The surface this antibody covered on its target, a YbhB/YbcL family Raf kinase inhibitor-like protein from the Parcubacteria group, consisted mostly of a long loop and the short helix after it. Charged side chains surrounded a small hydrophobic patch and a histidine.

Target sequence: MPSQYTCDGENISPPLEISGAPEETESFALIVDDPDAPGGVWDHWLAWNIPEDTAVIEEGVAPPGKAGTNSFGKTSYGGPCPPSGTHRYFFKLYALDSKLDIHSESPKNVLEGAMKGHILEQAKLVGLYRRSN

Starting antibody Fv: VH: DVQLQESGPSLVKPSQTLSLTCSVTGDSITDKQYSWIRKFPGNRLEYMGYVIVDDYTYYNPSLKSRISITRDTSKNQYYLDLNSVTTEDTATYYCANMQRGYWGQGTLVTVSA VL: DIVLTQSPATLSVTPGNSVSLSCRASQSVSDDLHWYQQKSHESPRLLIKYASKRLSGIPSRFRGRGRGTRFRLSINSVETEDFGMYFCQQSDDFPLTFGGGTKLEIK

Here is the predicted structure of the unmutated complex.
């Protein structure tokens, strides 16, 4: 991943393009997490109820819809900042057959629970990042 | 068929805790969102809160210091505790899975000396 | 909190005629507006989700429309079983809120 999307740069969200969603899609959800963190999975970015007609989420712009609380305690994007080694950052996008009726700032486990039974399709991208000491 | 049934006392004295149980049959509550709603005399409905996966809760800020929603997944039940009640808490209390449209029949709780 | 204002408070109709019920939100709720029917001594019954999507088993004479701040529920050719209370409810922001209701009664 370019350093501008990490703690070693501007720490802004990367741009995302959305295409190929099933016709019955009513909303999207986005989960960005790092399974390689020392204490377990670290959540970087959580969003849901992204409108079904969304084609682009612009660089540094919050997705339309609702935002969840990541492992930094924030509702905004938190970029890669691995303490050591190269970590994998999974950008997971879900096409859902409904909107989700959970409150803003909900954590990932609540978002995942609410999505159960509503996932039409899932896509993911993997970014790698290592800090230079 | 999913069925929800409220149970608990119909009369509670002021300053006491109102405690209700929602029993769910035909569906597991483990990963589902279940809510408490109440309807006051005069047909005003108020959303109270929900419980979902890992016992995570949301409470209406108007009730935050007084409300507790809990569950026991082994009994497939969830619970409402409302502390320090007054006569203004007299209402019909419903449990519901609102997203699916499943509601209990409701239970009237009267708060009176 | 998002305030939902329903009008009229009471609507008297002869069976066979059509009616339209109004719900107005204090801010945009996009299409996150739902309609319930509640008859005396019964629980609320969800009729329509997301402004216009009828639930399975709901008669086609019930139609919802609207987006943003203005929503309507139409009942074509009212039947005797349709009399009762109707509530709108929004799910755009927490706490979830309900309208004050419209009573549909026989004229």
């Amino acid at each position: 991943m370019p350093s501008q999307y990490t703690c070693d740069g501007e720490n802004i969200s990367p741009p995302l393009e959305i295409s190929g969603a099933p016709e019955e899609t009513e909303s999207f959800a986005l989960i960005v997490d790092d399974p390689d963190a020392p204490g377990g999975v670290w959540d970087h970015w959580l969003a849901w109820n992204i409108p079904e007609d969304t084609a682009v989420i612009e660089e540094g712009v919050a997705p339309p819809g609702k935002a969840g609380t990541n492992s930094f305690g924030k509702t905004s994007y938190g970029g890669p900042c691995p303490p050591s080694g190269t970590h994998r950052y999974f950008f997971k996008l879900y096409a859902l057959d409904s909107k989700l009726d959970i409150h803003s700032e909900s954590p990932k486990n609540v978002l995942e629970g609410a999505m159960k039974g509503h996932i039409l399709e899932q896509a993911k991208l993997v970014g790698l990042y290592r800090r230079s000491n | 068929d999913v069925q929800l049934q409220e149970s608990g006392p119909s009369l509670v004295k002021p300053s006491q805790t109102l405690s209700l149980t929602c029993s769910v049959t035909g569906d597991s509550i483990t990963d589902k969102q279940y809510s408490w709603i109440r309807k006051f005399p005069g047909n005003r409905l108020e959303y109270m809160g929900y419980v979902i996966v890992d016992d995570y809760t949301y409470y209406n800020p108007s009730l935050k210091s007084r409300i507790s929603i809990t569950r026991d997944t082994s009994k497939n039940q969830y619970y409402l505790d409302l502390n320090s009640v007054t006569t203004e808490d007299t209402a019909t209390y419903y449990c519901a899975n609102m997203q699916r449209g499943y509601w209990g029949q409701g239970t009237l709780v009267t708060v009176s000396a | 909190d998002i305030v939902l204002t329903q009008s009229p408070a009471t609507l008297s109709v002869t069976p066979g005629n059509s009616v339209s019920l109004s719900c107005r939100a204090s801010q945009s709720v996009s299409d996150d507006l739902h309609w319930y029917q509640q008859k005396s001594h019964e629980s609320p019954r969800l009729l329509i989700k997301y402004a216009s999507k009828r639930l399975s088993g709901i008669p086609s004479r019930f139609r919802g429309r609207g987006r943003g701040t203005r929503f309507r529920l139409s009942i074509n050719s009212v039947e005797t079983e349709d009399f009762g209370m109707y509530f709108c409810q929004q799910s755009d922001d927490f706490p979830l809120t309900f309208g004050g209701g419209t009573k549909l009664e026989i004229k």

Residues labelled HC (heavy chain) or LC (light chain) are the antibody's, numbered sequentially along each chain, and unlabelled ones are the target's. All structures and binding outcomes here were computed, and none was measured.

In the starting model, the HC CDR2 loop lay across Ile102, His103 and Val110, with LC Phe94 alongside. Around them, LC Asp31 and LC Asp32 formed salt bridges with Lys99, LC Lys53 with Glu26, and HC Asp31 with Lys116. Each candidate was built on the running best, initially this design.

When the first candidate introduced HC p.Ile52Met, the antibody was predicted to bind more strongly. The isoleucine in CDR2 had rested against Val110, while methionine reached both Val110 and Ile102. Its longer, unbranched side chain probably fitted the hydrophobic patch more fully. This became the running best.

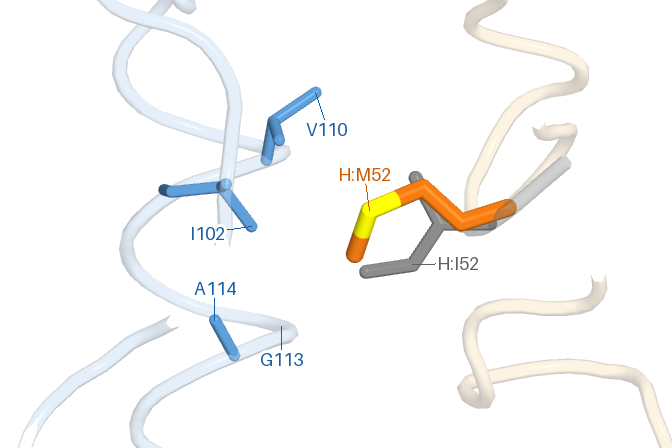
HC p.Ile52Met beside Ile102, Val110 and Ala114, with the old side chain in gray, the new one in orange and target residues in blue. Only one of the repeated predictions is pictured each time, with dashes for its possible hydrogen bonds; the text counts only contacts that most of the models share.

Relative to the running best, HC p.Asp31Asn, HC p.Met52Ile and LC p.Phe94Leu made the second candidate a poorer predicted binder. The neutral asparagine in CDR1 still touched Lys116 but lost the salt bridge. Isoleucine met Ala114 in place of Ile102 and Val110, and the leucine in LC CDR3 no longer reached Asp101. Any of these losses could have contributed.

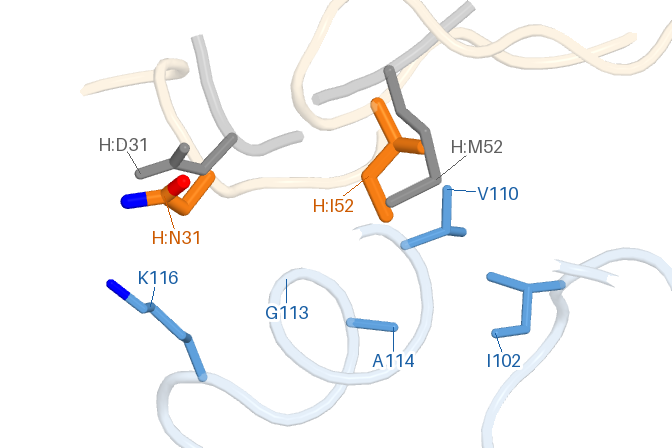
HC p.Met52Ile and HC p.Asp31Asn, shown with Ile102, Val110, Ala114 and Lys116.

With HC p.Val53Ser and LC p.Asp93Ser in the third candidate, predicted binding went down. HC Val53 had leaned on Val110, whereas the small, polar serine only grazed Gly113. LC position 93, in CDR3, brushed Lys66 either way. The lost hydrophobic contact seemed the likelier cause, though the mutations were not tested separately.

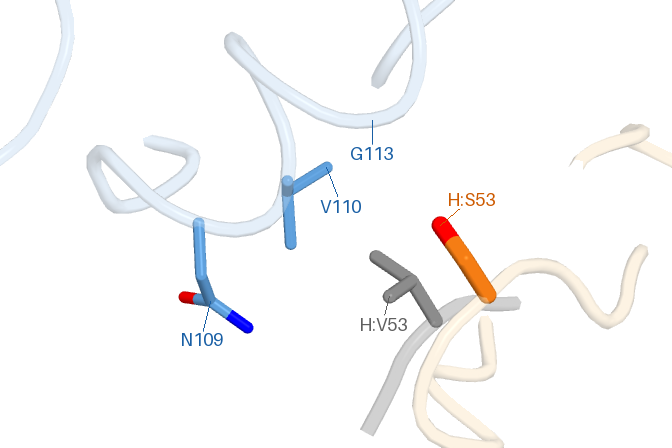
HC p.Val53Ser near Asn109, Val110 and Gly113.

Once HC p.Tyr58Ile and LC p.Ser91Asp were introduced, the fourth candidate was expected to bind far less strongly. HC Tyr58 in CDR2 had sat against His103, and LC Ser91 in CDR3 had hydrogen-bonded to Asp101. The variant could not be placed reliably, so its contacts were unknown. Repulsion between the new aspartate and Asp101 was plausible, as was a cost from losing the aromatic ring.

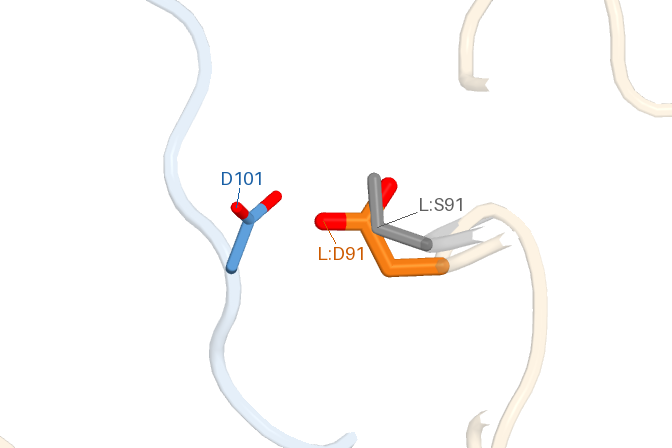
LC p.Ser91Asp beside Asp101, with the variant laid onto the earlier design's pose.

Compared with the running best, LC p.Phe94Pro alone made the fifth candidate a much poorer predicted binder. The phenylalanine had spanned Asp101, Ile102 and His103, and no trustworthy arrangement emerged without it. Proline offers much less surface and restricts the backbone, so it may have both removed packing and bent LC CDR3.

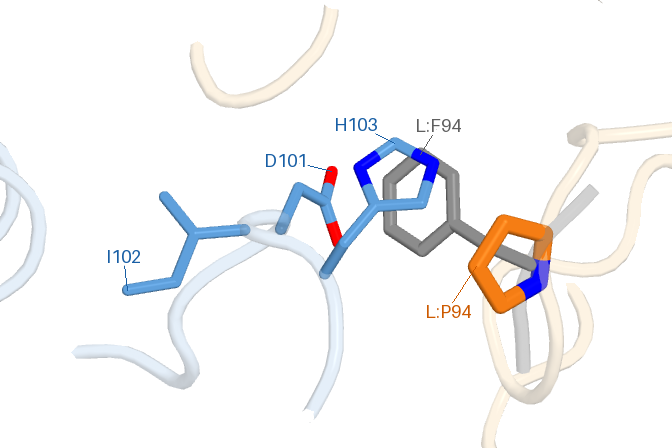
LC p.Phe94Pro with Asp101, Ile102 and His103.

With HC p.Tyr58Ser as the sixth candidate's only mutation, computed binding fell sharply. The contacts did not explain this: serine still touched His103 and even added a hydrogen bond to it. The tyrosine evidently mattered in the model, perhaps by covering the histidine more broadly or by supporting neighbouring side chains.

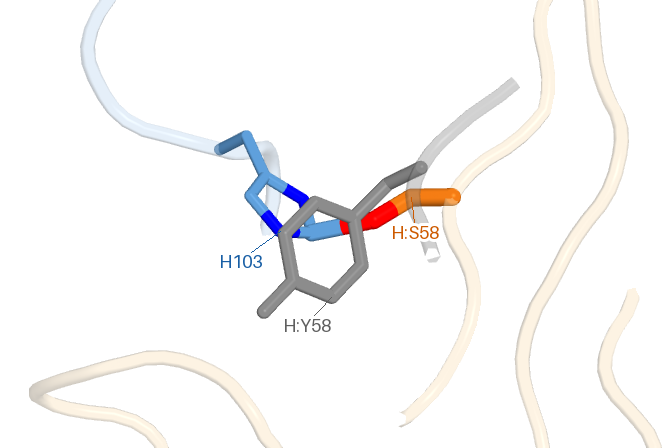
HC p.Tyr58Ser next to His103.

When the seventh candidate combined HC p.Tyr56Trp with HC p.Tyr58Thr, it was predicted to bind far more weakly. HC Tyr56 had covered Pro107 and Val110, next to HC Tyr58 on His103. There was no dependable model of the new complex. Tryptophan may have been too bulky, but losing HC Tyr58 could have been enough by itself.

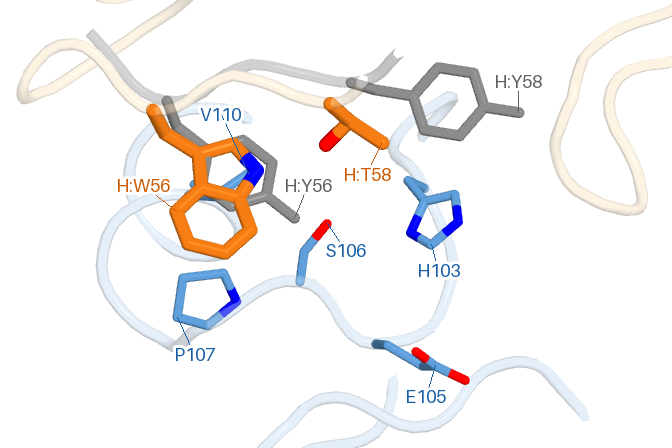
HC p.Tyr56Trp and HC p.Tyr58Thr with His103, Ser106, Pro107 and Val110.

Against the running best, HC p.Tyr50Leu made the eighth candidate a far poorer binder in the prediction. This CDR2 tyrosine had hydrogen-bonded to the backbone of His103, which a leucine side chain cannot do. The variant's placement was uncertain, leaving open whether the hydroxyl or the ring mattered more.

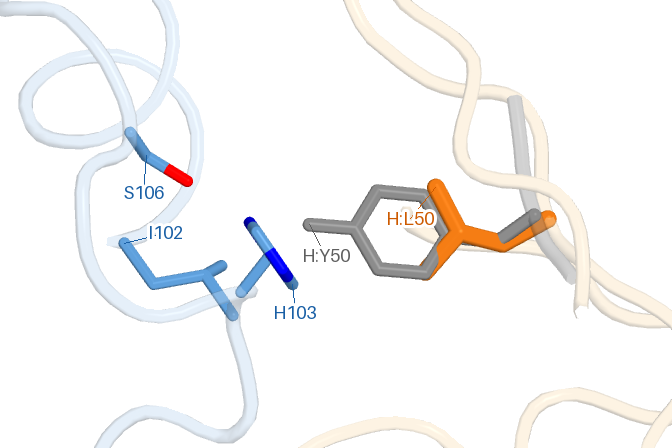
HC p.Tyr50Leu near Ile102, His103 and Ser106.

With HC p.Gln33Pro and LC p.Leu55Val in the ninth candidate, predicted binding went up. The glutamine's hydrogen bond to the Asp101 backbone disappeared, and proline only skimmed Asp101 and Ile102. Its CDR1 neighbours gained, however: HC Lys32 hydrogen-bonded to the backbones of Ala114 and Lys116, and HC Asp31 settled against Gly113.

Proline may have held that loop in a shape suited to the end of the helix. LC position 55, in CDR2, had no lasting target contact before or after, although an indirect contribution remained possible. Both mutations joined HC Met52 in the running best.

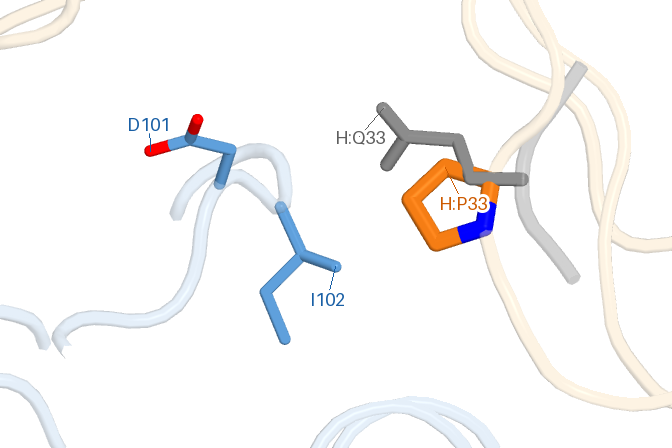
HC p.Gln33Pro beside Asp101 and Ile102.

Given HC p.Tyr58His, LC p.Asp32Glu and LC p.Lys49Arg, the tenth candidate was expected to bind less strongly. The new histidine stayed against His103, and the framework residue at LC position 49 made no steady contact in either form. The longer glutamate in LC CDR1 traded a salt bridge with Lys99 for one with Lys66 and came close to the negative Asp101. HC Val53 also left Val110. Keeping a charge had not kept its partner, though no single mutation could be blamed.

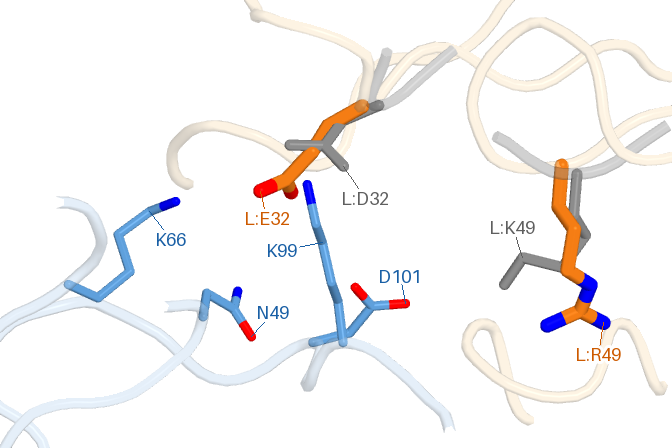
LC p.Asp32Glu and LC p.Lys49Arg with the target's Asn49, Lys66, Lys99 and Asp101.

Relative to the running best, HC p.Tyr50Leu, HC p.Tyr58Ser and LC p.Tyr50Arg left the eleventh candidate a much poorer predicted binder. Both HC replacements, each already costly alone, gave up close contact with His103, and HC Lys32 lost its backbone hydrogen bonds. In LC CDR2, arginine lay against Lys99 as the tyrosine had, now bringing like charges together. Its new salt bridges to Glu26 and Glu52, and gains elsewhere, apparently could not compensate.

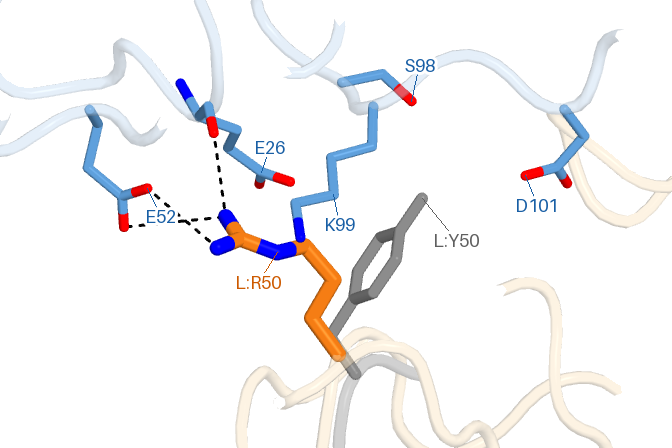
LC p.Tyr50Arg among Glu26, Glu52, Ser98 and Lys99.

With HC p.Tyr50Phe and HC p.Tyr58Trp in the twelfth candidate, modelled binding dropped steeply. Both new rings touched His103, but phenylalanine lacked the hydroxyl that had bonded to its backbone and no longer met Ile102. HC Met52 also lost Ile102, and HC Val53 lost Val110. Aromatic character alone seemed insufficient for this pair of positions.

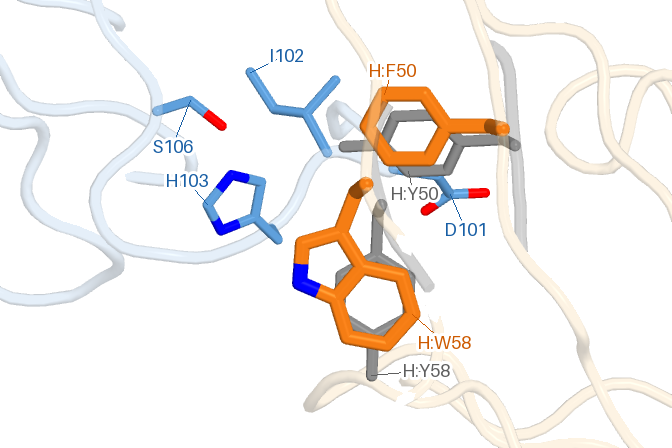
HC p.Tyr50Phe and HC p.Tyr58Trp around Asp101, Ile102, His103 and Ser106.

When the thirteenth candidate took on HC p.Lys32Tyr, HC p.Asp54Thr and HC p.Gln99Thr, it was predicted to bind far less strongly. Tyrosine bonded to the Asp101 backbone, abandoning the lysine's bonds to Ala114 and Lys116. HC Thr54 preserved a hydrogen bond to Asn109. In CDR3, the shorter HC Thr99 bonded to Asp101 in place of Ser98 and the Lys99 backbone, and HC Val53 slipped off Val110. The reach of the lysine and glutamine may have been what was missed.

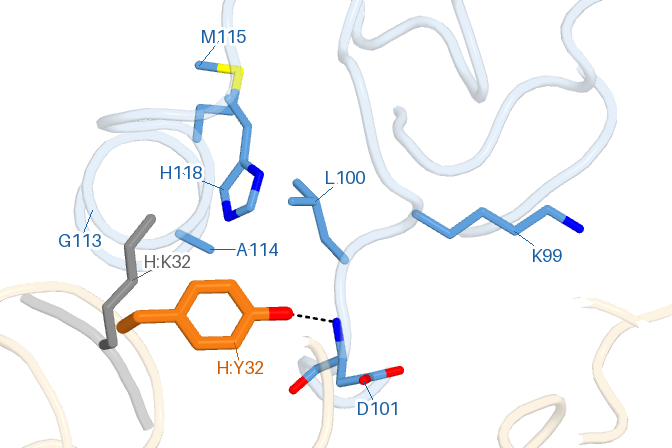
HC p.Lys32Tyr with Asp101, Gly113, Ala114 and His118.

Next to the running best, HC p.Pro33Ser and HC p.Tyr58His made the fourteenth candidate a far weaker predicted binder. Serine lost even the proline's light touch on the target, while histidine kept contact with His103. Nearby, HC Asp31 came away from Gly113 and HC Tyr50 from Ile102, suggesting that the replaced residues had helped position their neighbours.

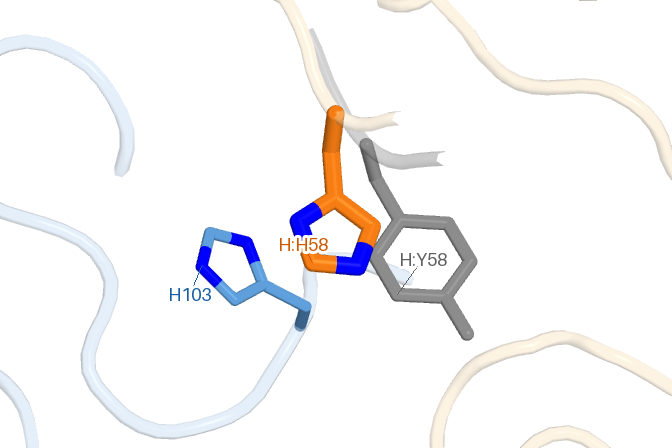
HC p.Tyr58His beside His103.

With HC p.Tyr58Ser and LC p.Tyr50Trp in the fifteenth candidate, predicted binding fell a long way. Tryptophan kept the contact with Lys99 and added Ser98. Serine still met His103, but HC Tyr50 lost Ile102. Since the same serine mutation had been very costly alone, the result said little about the tryptophan.

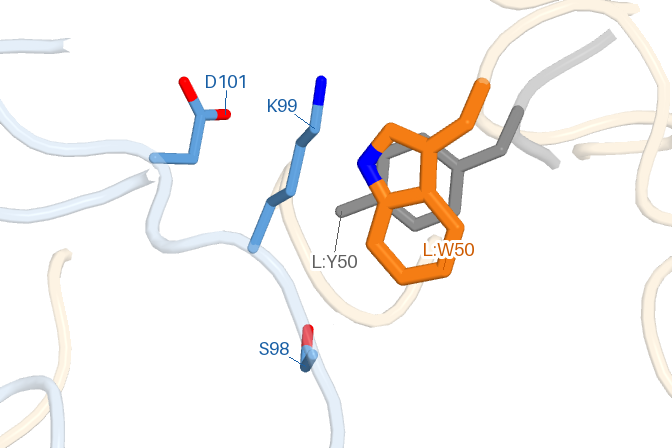
LC p.Tyr50Trp with Ser98, Lys99 and Asp101.

Given HC p.Asp54Gly, LC p.Val29Ile and LC p.Leu96Lys, the sixteenth candidate was expected to bind more strongly. The leucine in LC CDR3 had made no stable target contact, whereas lysine formed a salt bridge with Asp101. Glycine in HC CDR2 gave up the hydrogen bond to Asn109, and LC position 29, in CDR1, had no steady contact in either form. The new charge pair was the most visible explanation, although none of the mutations was tested alone. All three were kept.

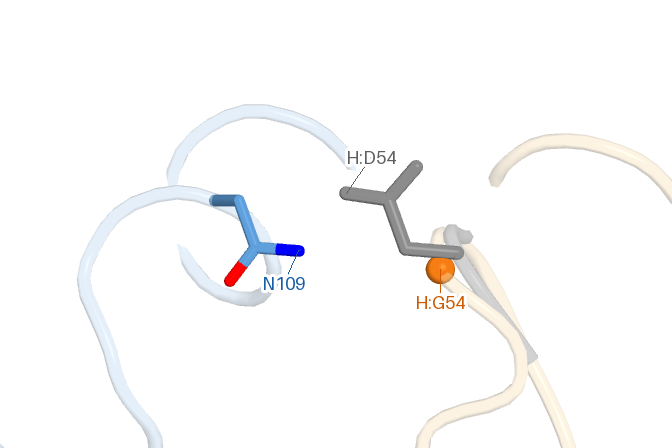
HC p.Asp54Gly next to Asn109.

That candidate was the best overall, with a confidently modelled interface and predicted binding far better than the starting design's. It carried HC p.Gln33Pro, HC p.Ile52Met, HC p.Asp54Gly, LC p.Val29Ile, LC p.Leu55Val and LC p.Leu96Lys.

Final antibody Fv: VH: DVQLQESGPSLVKPSQTLSLTCSVTGDSITDKPYSWIRKFPGNRLEYMGYVMVGDYTYYNPSLKSRISITRDTSKNQYYLDLNSVTTEDTATYYCANMQRGYWGQGTLVTVSA VL: DIVLTQSPATLSVTPGNSVSLSCRASQSISDDLHWYQQKSHESPRLLIKYASKRVSGIPSRFRGRGRGTRFRLSINSVETEDFGMYFCQQSDDFPKTFGGGTKLEIK

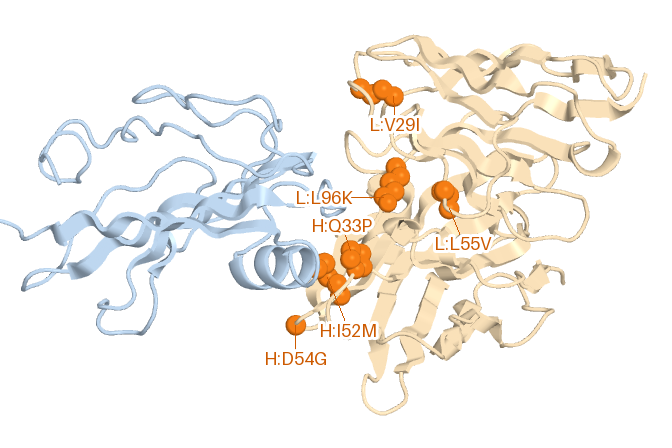
The whole final complex, with the target in pale blue, the antibody in pale orange and side chains that differ from the start as orange spheres.

For this target, the predictions favored an aromatic and hydrophobic core over Ile102, His103 and Val110. The firmest evidence came from single mutations, which supported tyrosines at HC positions 50 and 58, phenylalanine at LC position 94, and a flexible methionine at HC position 52. HC Val53 and HC Tyr56 completed that cover, though they were only changed alongside other residues.

Around the core, the favored design matched the target's charges: HC Asp31 for Lys116, LC Asp31 and LC Asp32 for Lys99, LC Lys53 for Glu26, and LC Lys96 for Asp101. It also used HC Lys32, next to HC Pro33, and HC Gln99 to hydrogen-bond to the target's backbone.

The predictions argued most clearly against shrinking the aromatic residues around His103. Combined mutations also cautioned against swapping those tyrosines for other rings, putting a small polar residue at HC position 53, or bringing an acid close to Asp101. New contacts at the rim were favored only in designs that kept the aromatic core intact.